Edits to a helical minibinder against a haloacid dehalogenase

The starting design was a 79-residue minibinder that laid its first two helices against a haloacid dehalogenase from Alphaproteobacteria. All structures and binding effects described here were predicted by computation, and none was measured.

Target sequence: MNHLFNSDVDGSLYDTRVSGWSALPPLRENYCWTHGDIKTTSDLKATLRAGAWAWPGGYPLYFITNDGGALSFKTVREELPLILSAIQDNDSGGWRVVACAVNWEDSDLLDDHTGEPIQSAYGH

Starting binder: RKREFRRLKNLGRILLYKFEQAVFNAREHGIISEEEFERYLNIIKELREAAKEGDEEKYKKILEIVKEEYKKLKKLLSQ

In silico complex, binder last:
């Protein structure tokens, strides 16, 4: 759906087909709150408790590491002690998770640990 | 090569979030017009579309625009 814009700032979904769309009411308010910085181990634990899907909407989430890698919820849960230690130590390697995001349309996204695909909301 | 583009896109998402925050802040503080606000959000949309299309050269070009505009907005917001 190339005419849709989901704001990571206000969670709203907009229809971008007309000029001035940003001043019109969104199609949905609080549609999906999709991006979260992960600065502390508490941030990571809270994100894991909330689950692998962004609500409302049920969109697939994944983790971004400090070196630009991607890890699934499964990998982060399985390697949790390593990842928590990396966050606490401000490690420069590929295990320090720094963000959680929705994979809207990137069908090429892979978990960097396992090589398995990370689900996309629209691209499969 | 393909892994490098995936890493660039993931790092680009982090920057894009910070850029969007700056754009909303600039609008709220009256630093940019509604037309500029819409233009900036369209840039975000275009970067996301370039990522979807796998168009690395287009992605890099738009990402450089985002980096430059973000730097400008940060400076304006700090005044």

Helix 1 ran from the target's acidic loop at Asp106 and Asp108, across Tyr62 and Ile64, to the stretch from Ser7 to Asp10. Helix 2 covered target Phe5, Trp21 and Ser22. Each mutant was made from the running best, initially this design, and edits always refer to the binder.

1. R7N/Q21F/R27K/E38R altered both helices. Binder Arg7 had hydrogen-bonded to the backbone of target Asp67, and Glu38 to that of Gly20 and Trp21; Gln21 had rested on target Val9, and Arg27 had grazed Ser22. The mutant's predicted affinity trailed that of the running best. No reliable binding geometry emerged, so the loss could not be traced to any contact.

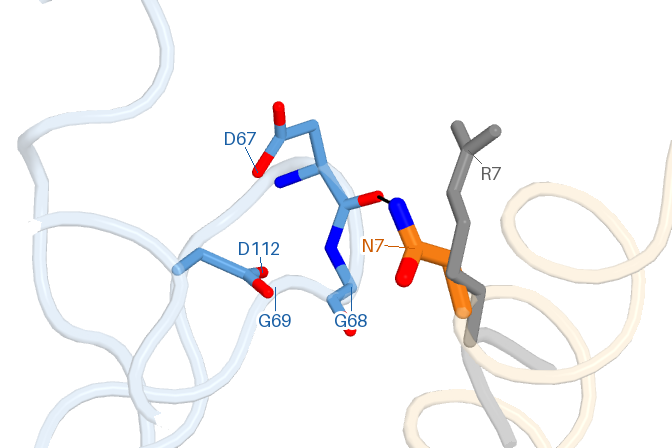
R7N near target Asp67, Gly68 and Asp112, with the old side chain gray, the new one orange and target residues blue. Only one of the repeated predictions is pictured each time, with dashes for its possible hydrogen bonds; only those that persist from model to model count as bonds in the text.

2. R13K/I14V changed the middle of helix 1, where Arg13 hydrogen-bonded to target Tyr62 and Ile14 lay against target Ile64 and Ala99. The pair was predicted to benefit binding and was carried forward. Lys13 kept the Tyr62 bond, touched Ile64 and bonded to the backbone of target Val102, while Val14 retained Ile64. The smaller side chains may have fitted these strands better, though neither edit was isolated.

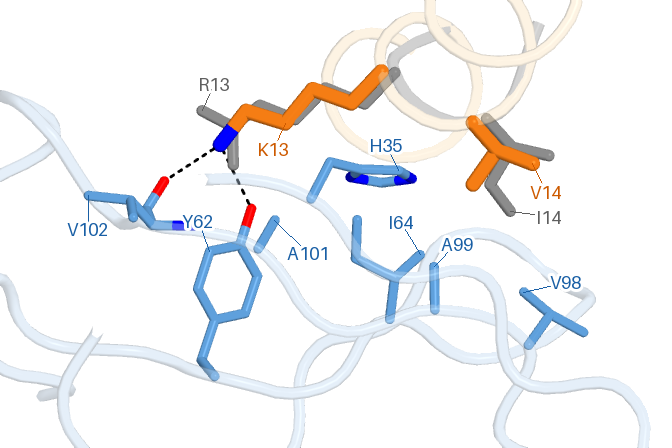
R13K/I14V beside target Tyr62, Ile64, Ala99 and Val102.

3. E20L replaced a helix 1 glutamate that hydrogen-bonded to target Ser7 and the Asp8 backbone and touched Val9, close to Asp8's negative charge. The mutant was predicted to bind worse. Leu20 touched all three residues but formed neither bond, suggesting that the bonds outweighed any repulsion between the acids.

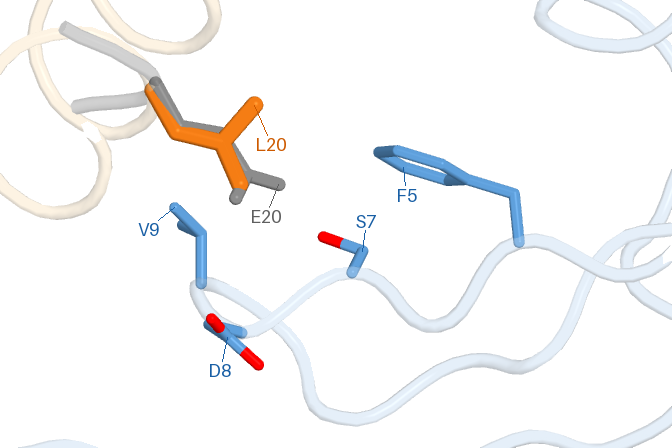
E20L with target Phe5, Ser7, Asp8 and Val9.

4. F24R/L41K put charges where binder Phe24 had covered target Val9 and binder Leu41 had met target Phe5 and Trp21. Modelled affinity fell far below that of the running best. The mutant could not be placed with confidence, but burying charges against nonpolar side chains is generally costly.

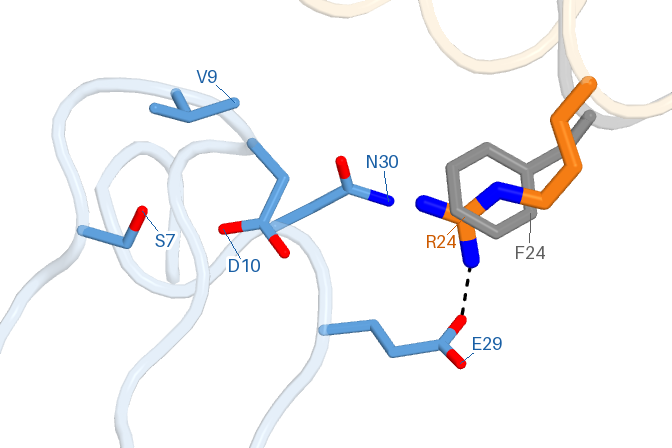
F24R near target Ser7, Val9 and Asp10.

5. Y17H exchanged a helix 1 tyrosine lying against target Asp8, His35 and Asp37. The edit was roughly neutral for predicted binding and was not kept. His17 held on to Asp8 and His35 but lost Asp37, so a smaller ring apparently sufficed in this background.

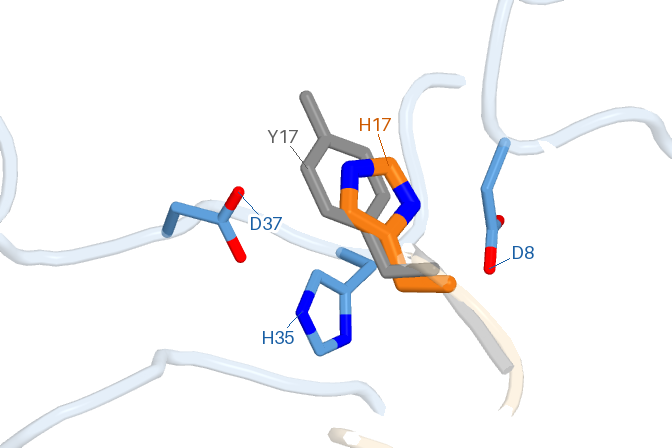
Y17H beside target Asp8, His35 and Asp37.

6. E20D shortened the acid that bonded to target Ser7 and the Asp8 backbone. In the model, this mutant bound less well. Asp20 kept both bonds but no longer nestled against Ser7, and binder Glu38 lost its packing against target Ser22. Glutamate's extra length may have allowed a better seating of the binder.

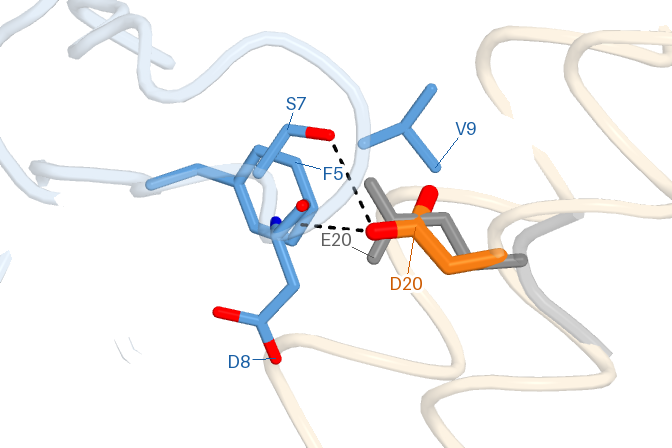
E20D with target Phe5, Ser7, Asp8 and Val9.

7. R6Q/E28R changed both ends of helix 1. Arg6 had bonded to the backbone of target Asp108 and touched Leu109, whereas Glu28 had no lasting contact. Computed affinity exceeded that of the running best, and both edits were kept. Gln6 hydrogen-bonded to Asp108 and lay against target Asp106 and Leu109. Arg28 stayed free, which pointed to position 6, although a longer-range charge effect remained possible.

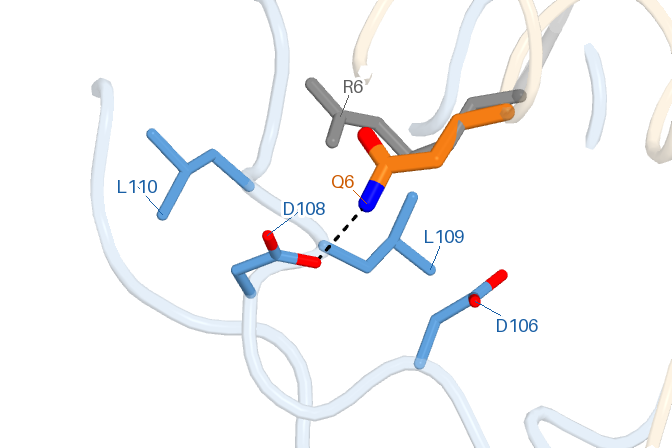
R6Q beside target Asp106, Asp108 and Leu109.

8. E20L was repeated on the new background, where Glu20 retained its bonds to target Ser7 and Asp8 and also touched Phe5 and Val9. The edit was strongly detrimental to predicted binding. Leu20 met only Asp8 and Val9, and the distant binder residues Gln6 and Arg7 lost hydrogen bonds. Glu20 may therefore have helped to position the whole helix.

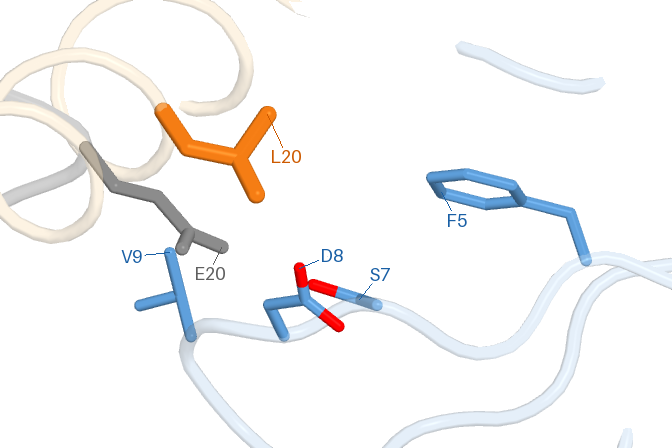
E20L among target Phe5, Ser7, Asp8 and Val9.

9. Y17H/K61E replaced the tyrosine on target Asp8, His35 and Asp37, together with a helix 3 lysine that had no stable partner. The mutant was expected to bind worse. His17 again gave up Asp37, and binder Gln6 and Arg7 lost their bonds to target Asp108 and Asp67. Added negative charge may have been unfavorable near this acidic target, but the two effects were not separated on this background.

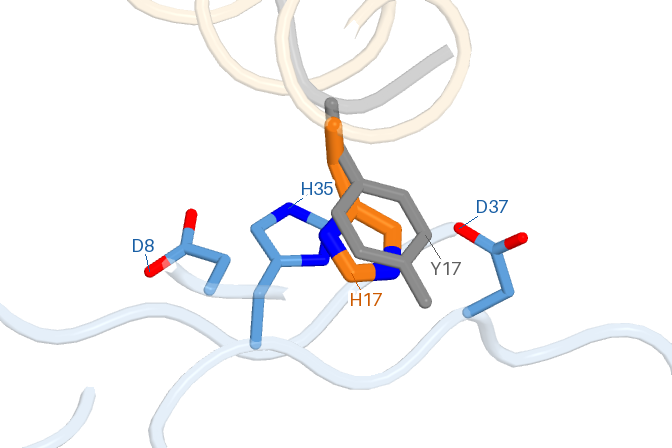
Y17H with target Asp8, His35 and Asp37.

10. Q6S shortened the residue that bonded to target Asp108 and touched Asp106 and Leu109. Its predicted affinity surpassed that of the running best, and it was carried forward. Ser6 hydrogen-bonded to Asp106, while binder Lys2 traded a salt bridge with Asp108 for simple contact. A small hydroxyl side chain seemed to suit this acidic loop.

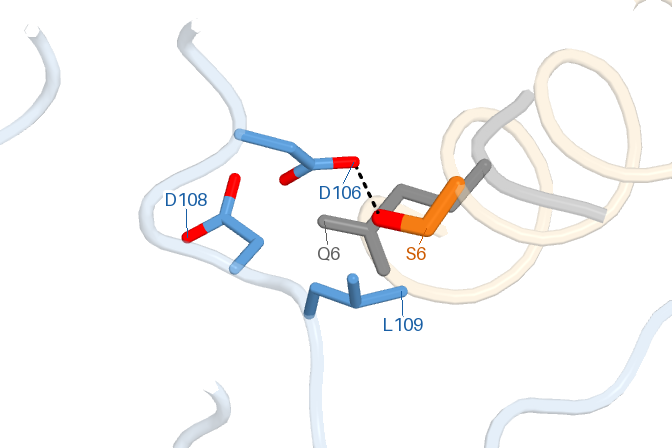
Q6S near target Asp106, Asp108 and Leu109.

11. V14S/F24L altered two nonpolar contacts, Val14 on target Ile64 and Phe24 on target Val9. For modelled binding, the pair was highly detrimental. Leu24 still reached Val9, but Ser14 left Ile64 and only brushed target His35 and Ala99. Lost hydrophobic cover over Ile64 was a plausible cause, though the smaller Leu24 may have contributed.

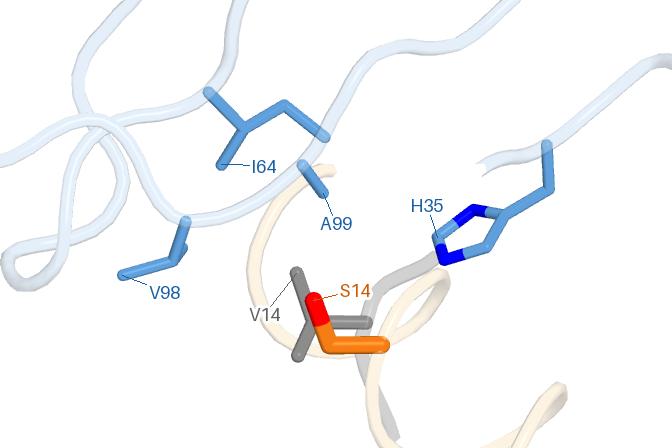
V14S among target His35, Ile64, Val98 and Ala99.

12. N10L/K13R/Q21R/F37L replaced both binder residues that hydrogen-bonded to target Tyr62; Asn10 had also bonded to the target backbone at Gly68, and Lys13 at Val102. Gln21 had grazed target Val9, and Phe37 had rested on Ser22. The mutant was predicted to bind far worse. It sat differently, with Leu10 on Gly68, Arg13 on Ile64 and bonded to the Gly68 backbone, Arg21 paired with target Asp8, and Leu37 skimming Trp21. Losing both Tyr62 bonds may have unseated it.

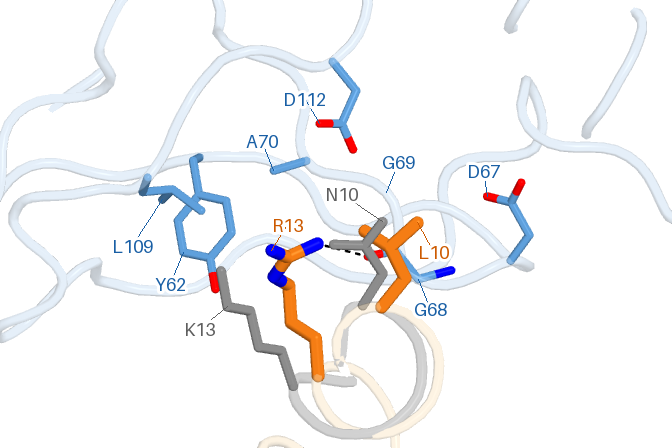
N10L/K13R near target Tyr62, Asp67 and Gly68, with the old binder laid onto the new pose.

13. Y17H was made alone in the Ser6 background, where Tyr17 still touched target Asp8, His35 and Asp37. Computed affinity trailed that of the running best. His17 now hydrogen-bonded to Asp8, while binder Arg48 lost its salt bridge to Asp8 and its bond to the backbone of target Asn6. The histidine may have competed with Arg48.

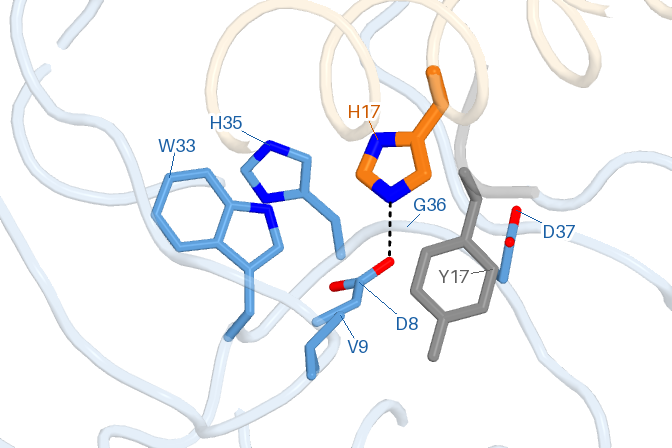
Y17H near target Asp8, Trp33, His35 and Asp37.

14. Y17N/E38F removed the same tyrosine and the helix 2 glutamate that bonded to target Ser22 and the backbone at Trp21 and Ser22. The combination was detrimental to predicted binding. Asn17 reached only target His35, Phe38 lay on Trp21 without hydrogen bonds, and binder Arg48 lost its Asn6 bond. Either edit could have been responsible.

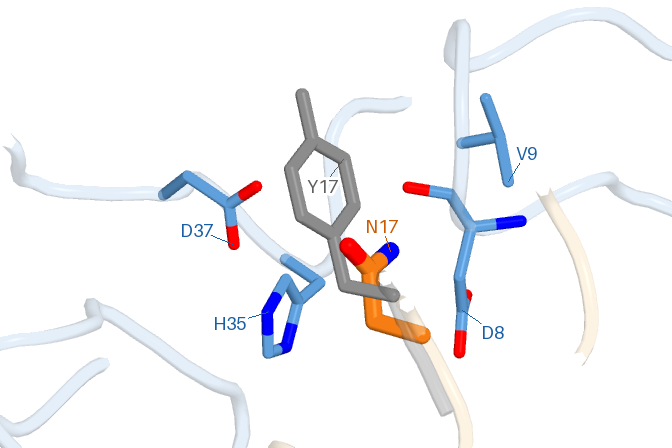
Y17N with target Asp8, Val9, His35 and Asp37.

15. K2P/L41Q replaced Lys2, which touched target Asp108, and Leu41, which sat on target Phe5 and Trp21. In the model, the mutant bound much more weakly. Neither new residue held a contact, and the binder shifted. As with L41K, a polar side chain probably suited the aromatic patch poorly, although neither edit at position 41 was made alone.

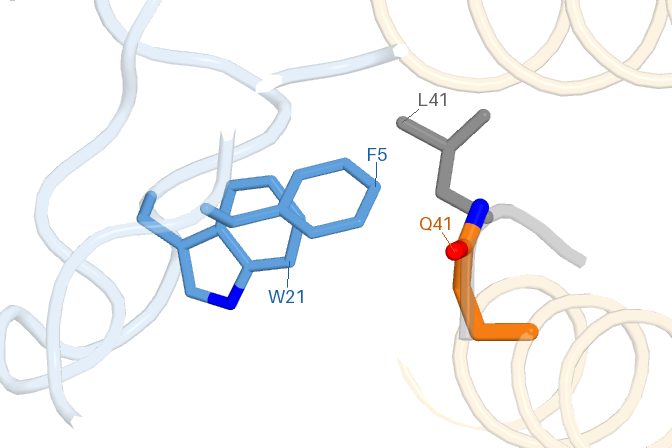
L41Q beside target Phe5 and Trp21.

16. E20D again shortened the glutamate lying along target Ser7, Asp8 and Val9. Predicted affinity fell far short of that of the running best. Both hydrogen bonds survived, but of the packing contacts only Val9 remained, and binder Lys9 lost its salt bridge to target Glu105. Reach again seemed to matter, though the contacts did not clearly explain the larger penalty.

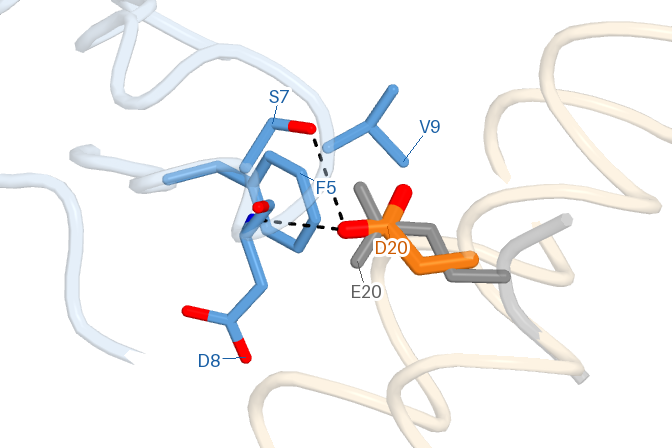
E20D among target Phe5, Ser7, Asp8 and Val9.

17. S6N/K9E/E34M/K52L changed Ser6, bonded to target Asp106, and Lys9, salt-bridged to target Glu105 and Asp106. Binder Glu34 and Lys52 had made only glancing contacts. The set was strongly detrimental to computed binding. Asn6 lay on target Leu109, Met34 on Ala23 and Leu52 on Trp104 and Glu105, while Glu9 found no steady partner. Repulsion from the acidic loop plausibly outweighed the new contacts.

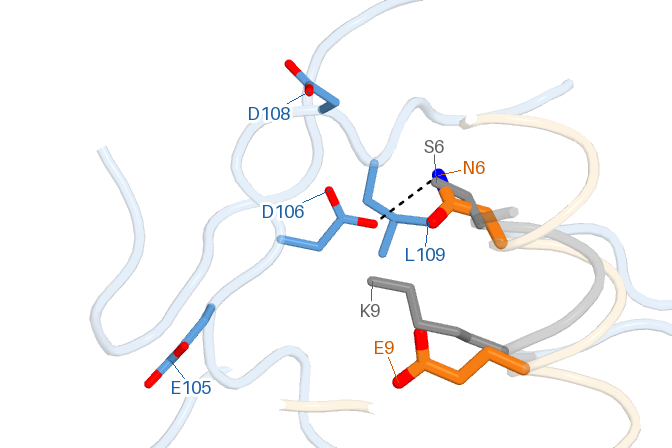
S6N/K9E near target Glu105, Asp106, Asp108 and Leu109.

18. E20Q/F37Y neutralized the acid bonded to target Ser7 and Asp8 and added a hydroxyl to the ring on target Ser22. The mutant was expected to bind far worse. The binder shifted, leaving Gln20 against target Trp33 and Tyr37 without a stable contact. An amide may have been unable to stand in for the carboxylate, but F37Y could also have contributed.

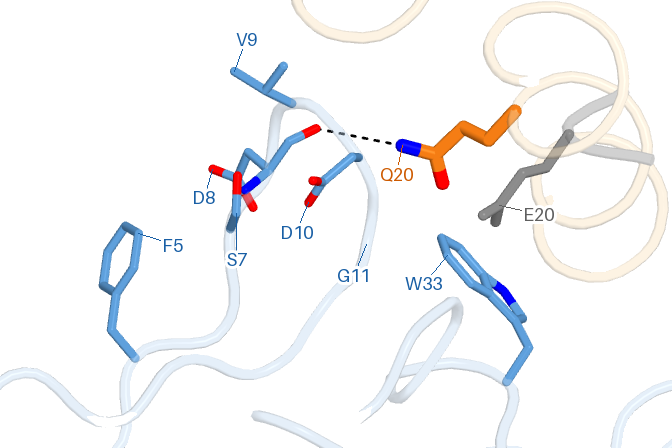
E20Q with target Ser7, Asp8, Val9 and Trp33.

19. L16A/Y17H/Q21K/N25E altered helix 1, where Tyr17 touched target Asp8, His35 and Asp37, Gln21 brushed target Val9, and Leu16 and Asn25 had no lasting contact. Predicted affinity exceeded that of the running best, and all four edits were kept. His17 retained Asp8 and His35, and Lys21 formed a salt bridge with Asp37 despite nearby target Lys39. Ala16 and Glu25 stayed free. Lys21 may have taken over the partner that histidine released, but no mutant isolated this effect.

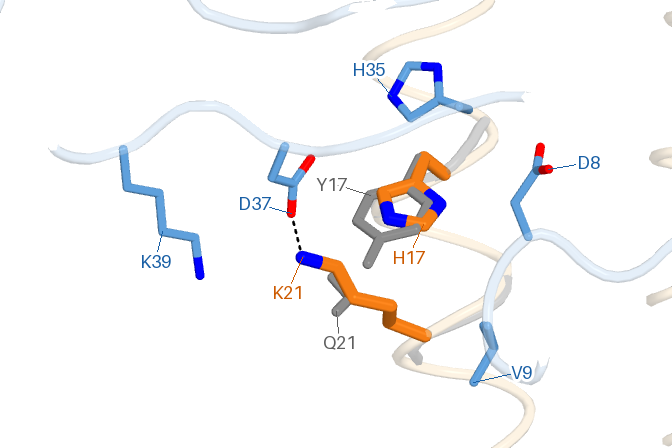
Y17H/Q21K beside target Asp8, His35, Asp37 and Lys39.

Mutant 19 was the best design overall. It carried R6S/R13K/I14V/L16A/Y17H/Q21K/N25E/E28R and was predicted to bind far better than the starting design, with a confidently modelled interface.

Final binder: RKREFSRLKNLGKVLAHKFEKAVFEARRHGIISEEEFERYLNIIKELREAAKEGDEEKYKKILEIVKEEYKKLKKLLSQ

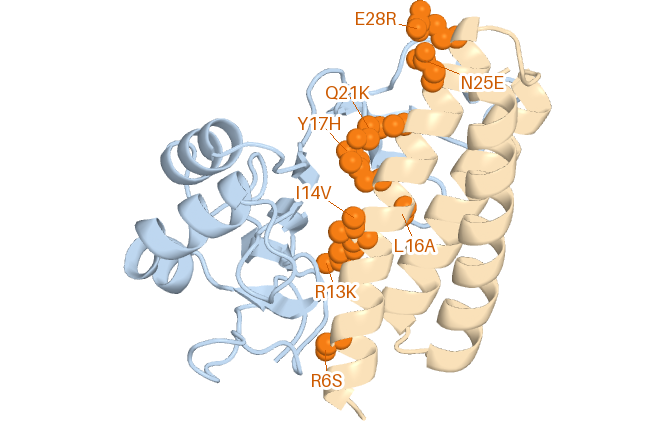
The final complex, with the target pale blue, the binder pale orange and side chains that differ from the start as orange spheres.

The predictions favored a binder that met the target's acidic loop with a small hydrogen-bonding residue, Ser6, and a positive one, Lys9. At the center, they favored binder Asn10 and Lys13 bonded to target Tyr62, with nonpolar Val14 on target Ile64. Position 20 gave the clearest evidence: glutamate outperformed both leucine and aspartate, apparently by combining hydrogen bonding with reach. Position 17 suited a ring, but histidine appeared in an improved design only in a set of edits that included Lys21.

The favored designs also kept binder Phe24 on target Val9, Leu41 on target Phe5 and Trp21, Glu38 bonded to target Trp21 and Ser22, and Arg48 paired with target Asp8, although support for these was indirect or came from combined edits. The predictions argued against shortening Glu20 or making it nonpolar and, less directly, against an acid at position 9, nonpolar residues at 10 or 38, and polar or charged residues at 14, 24 or 41.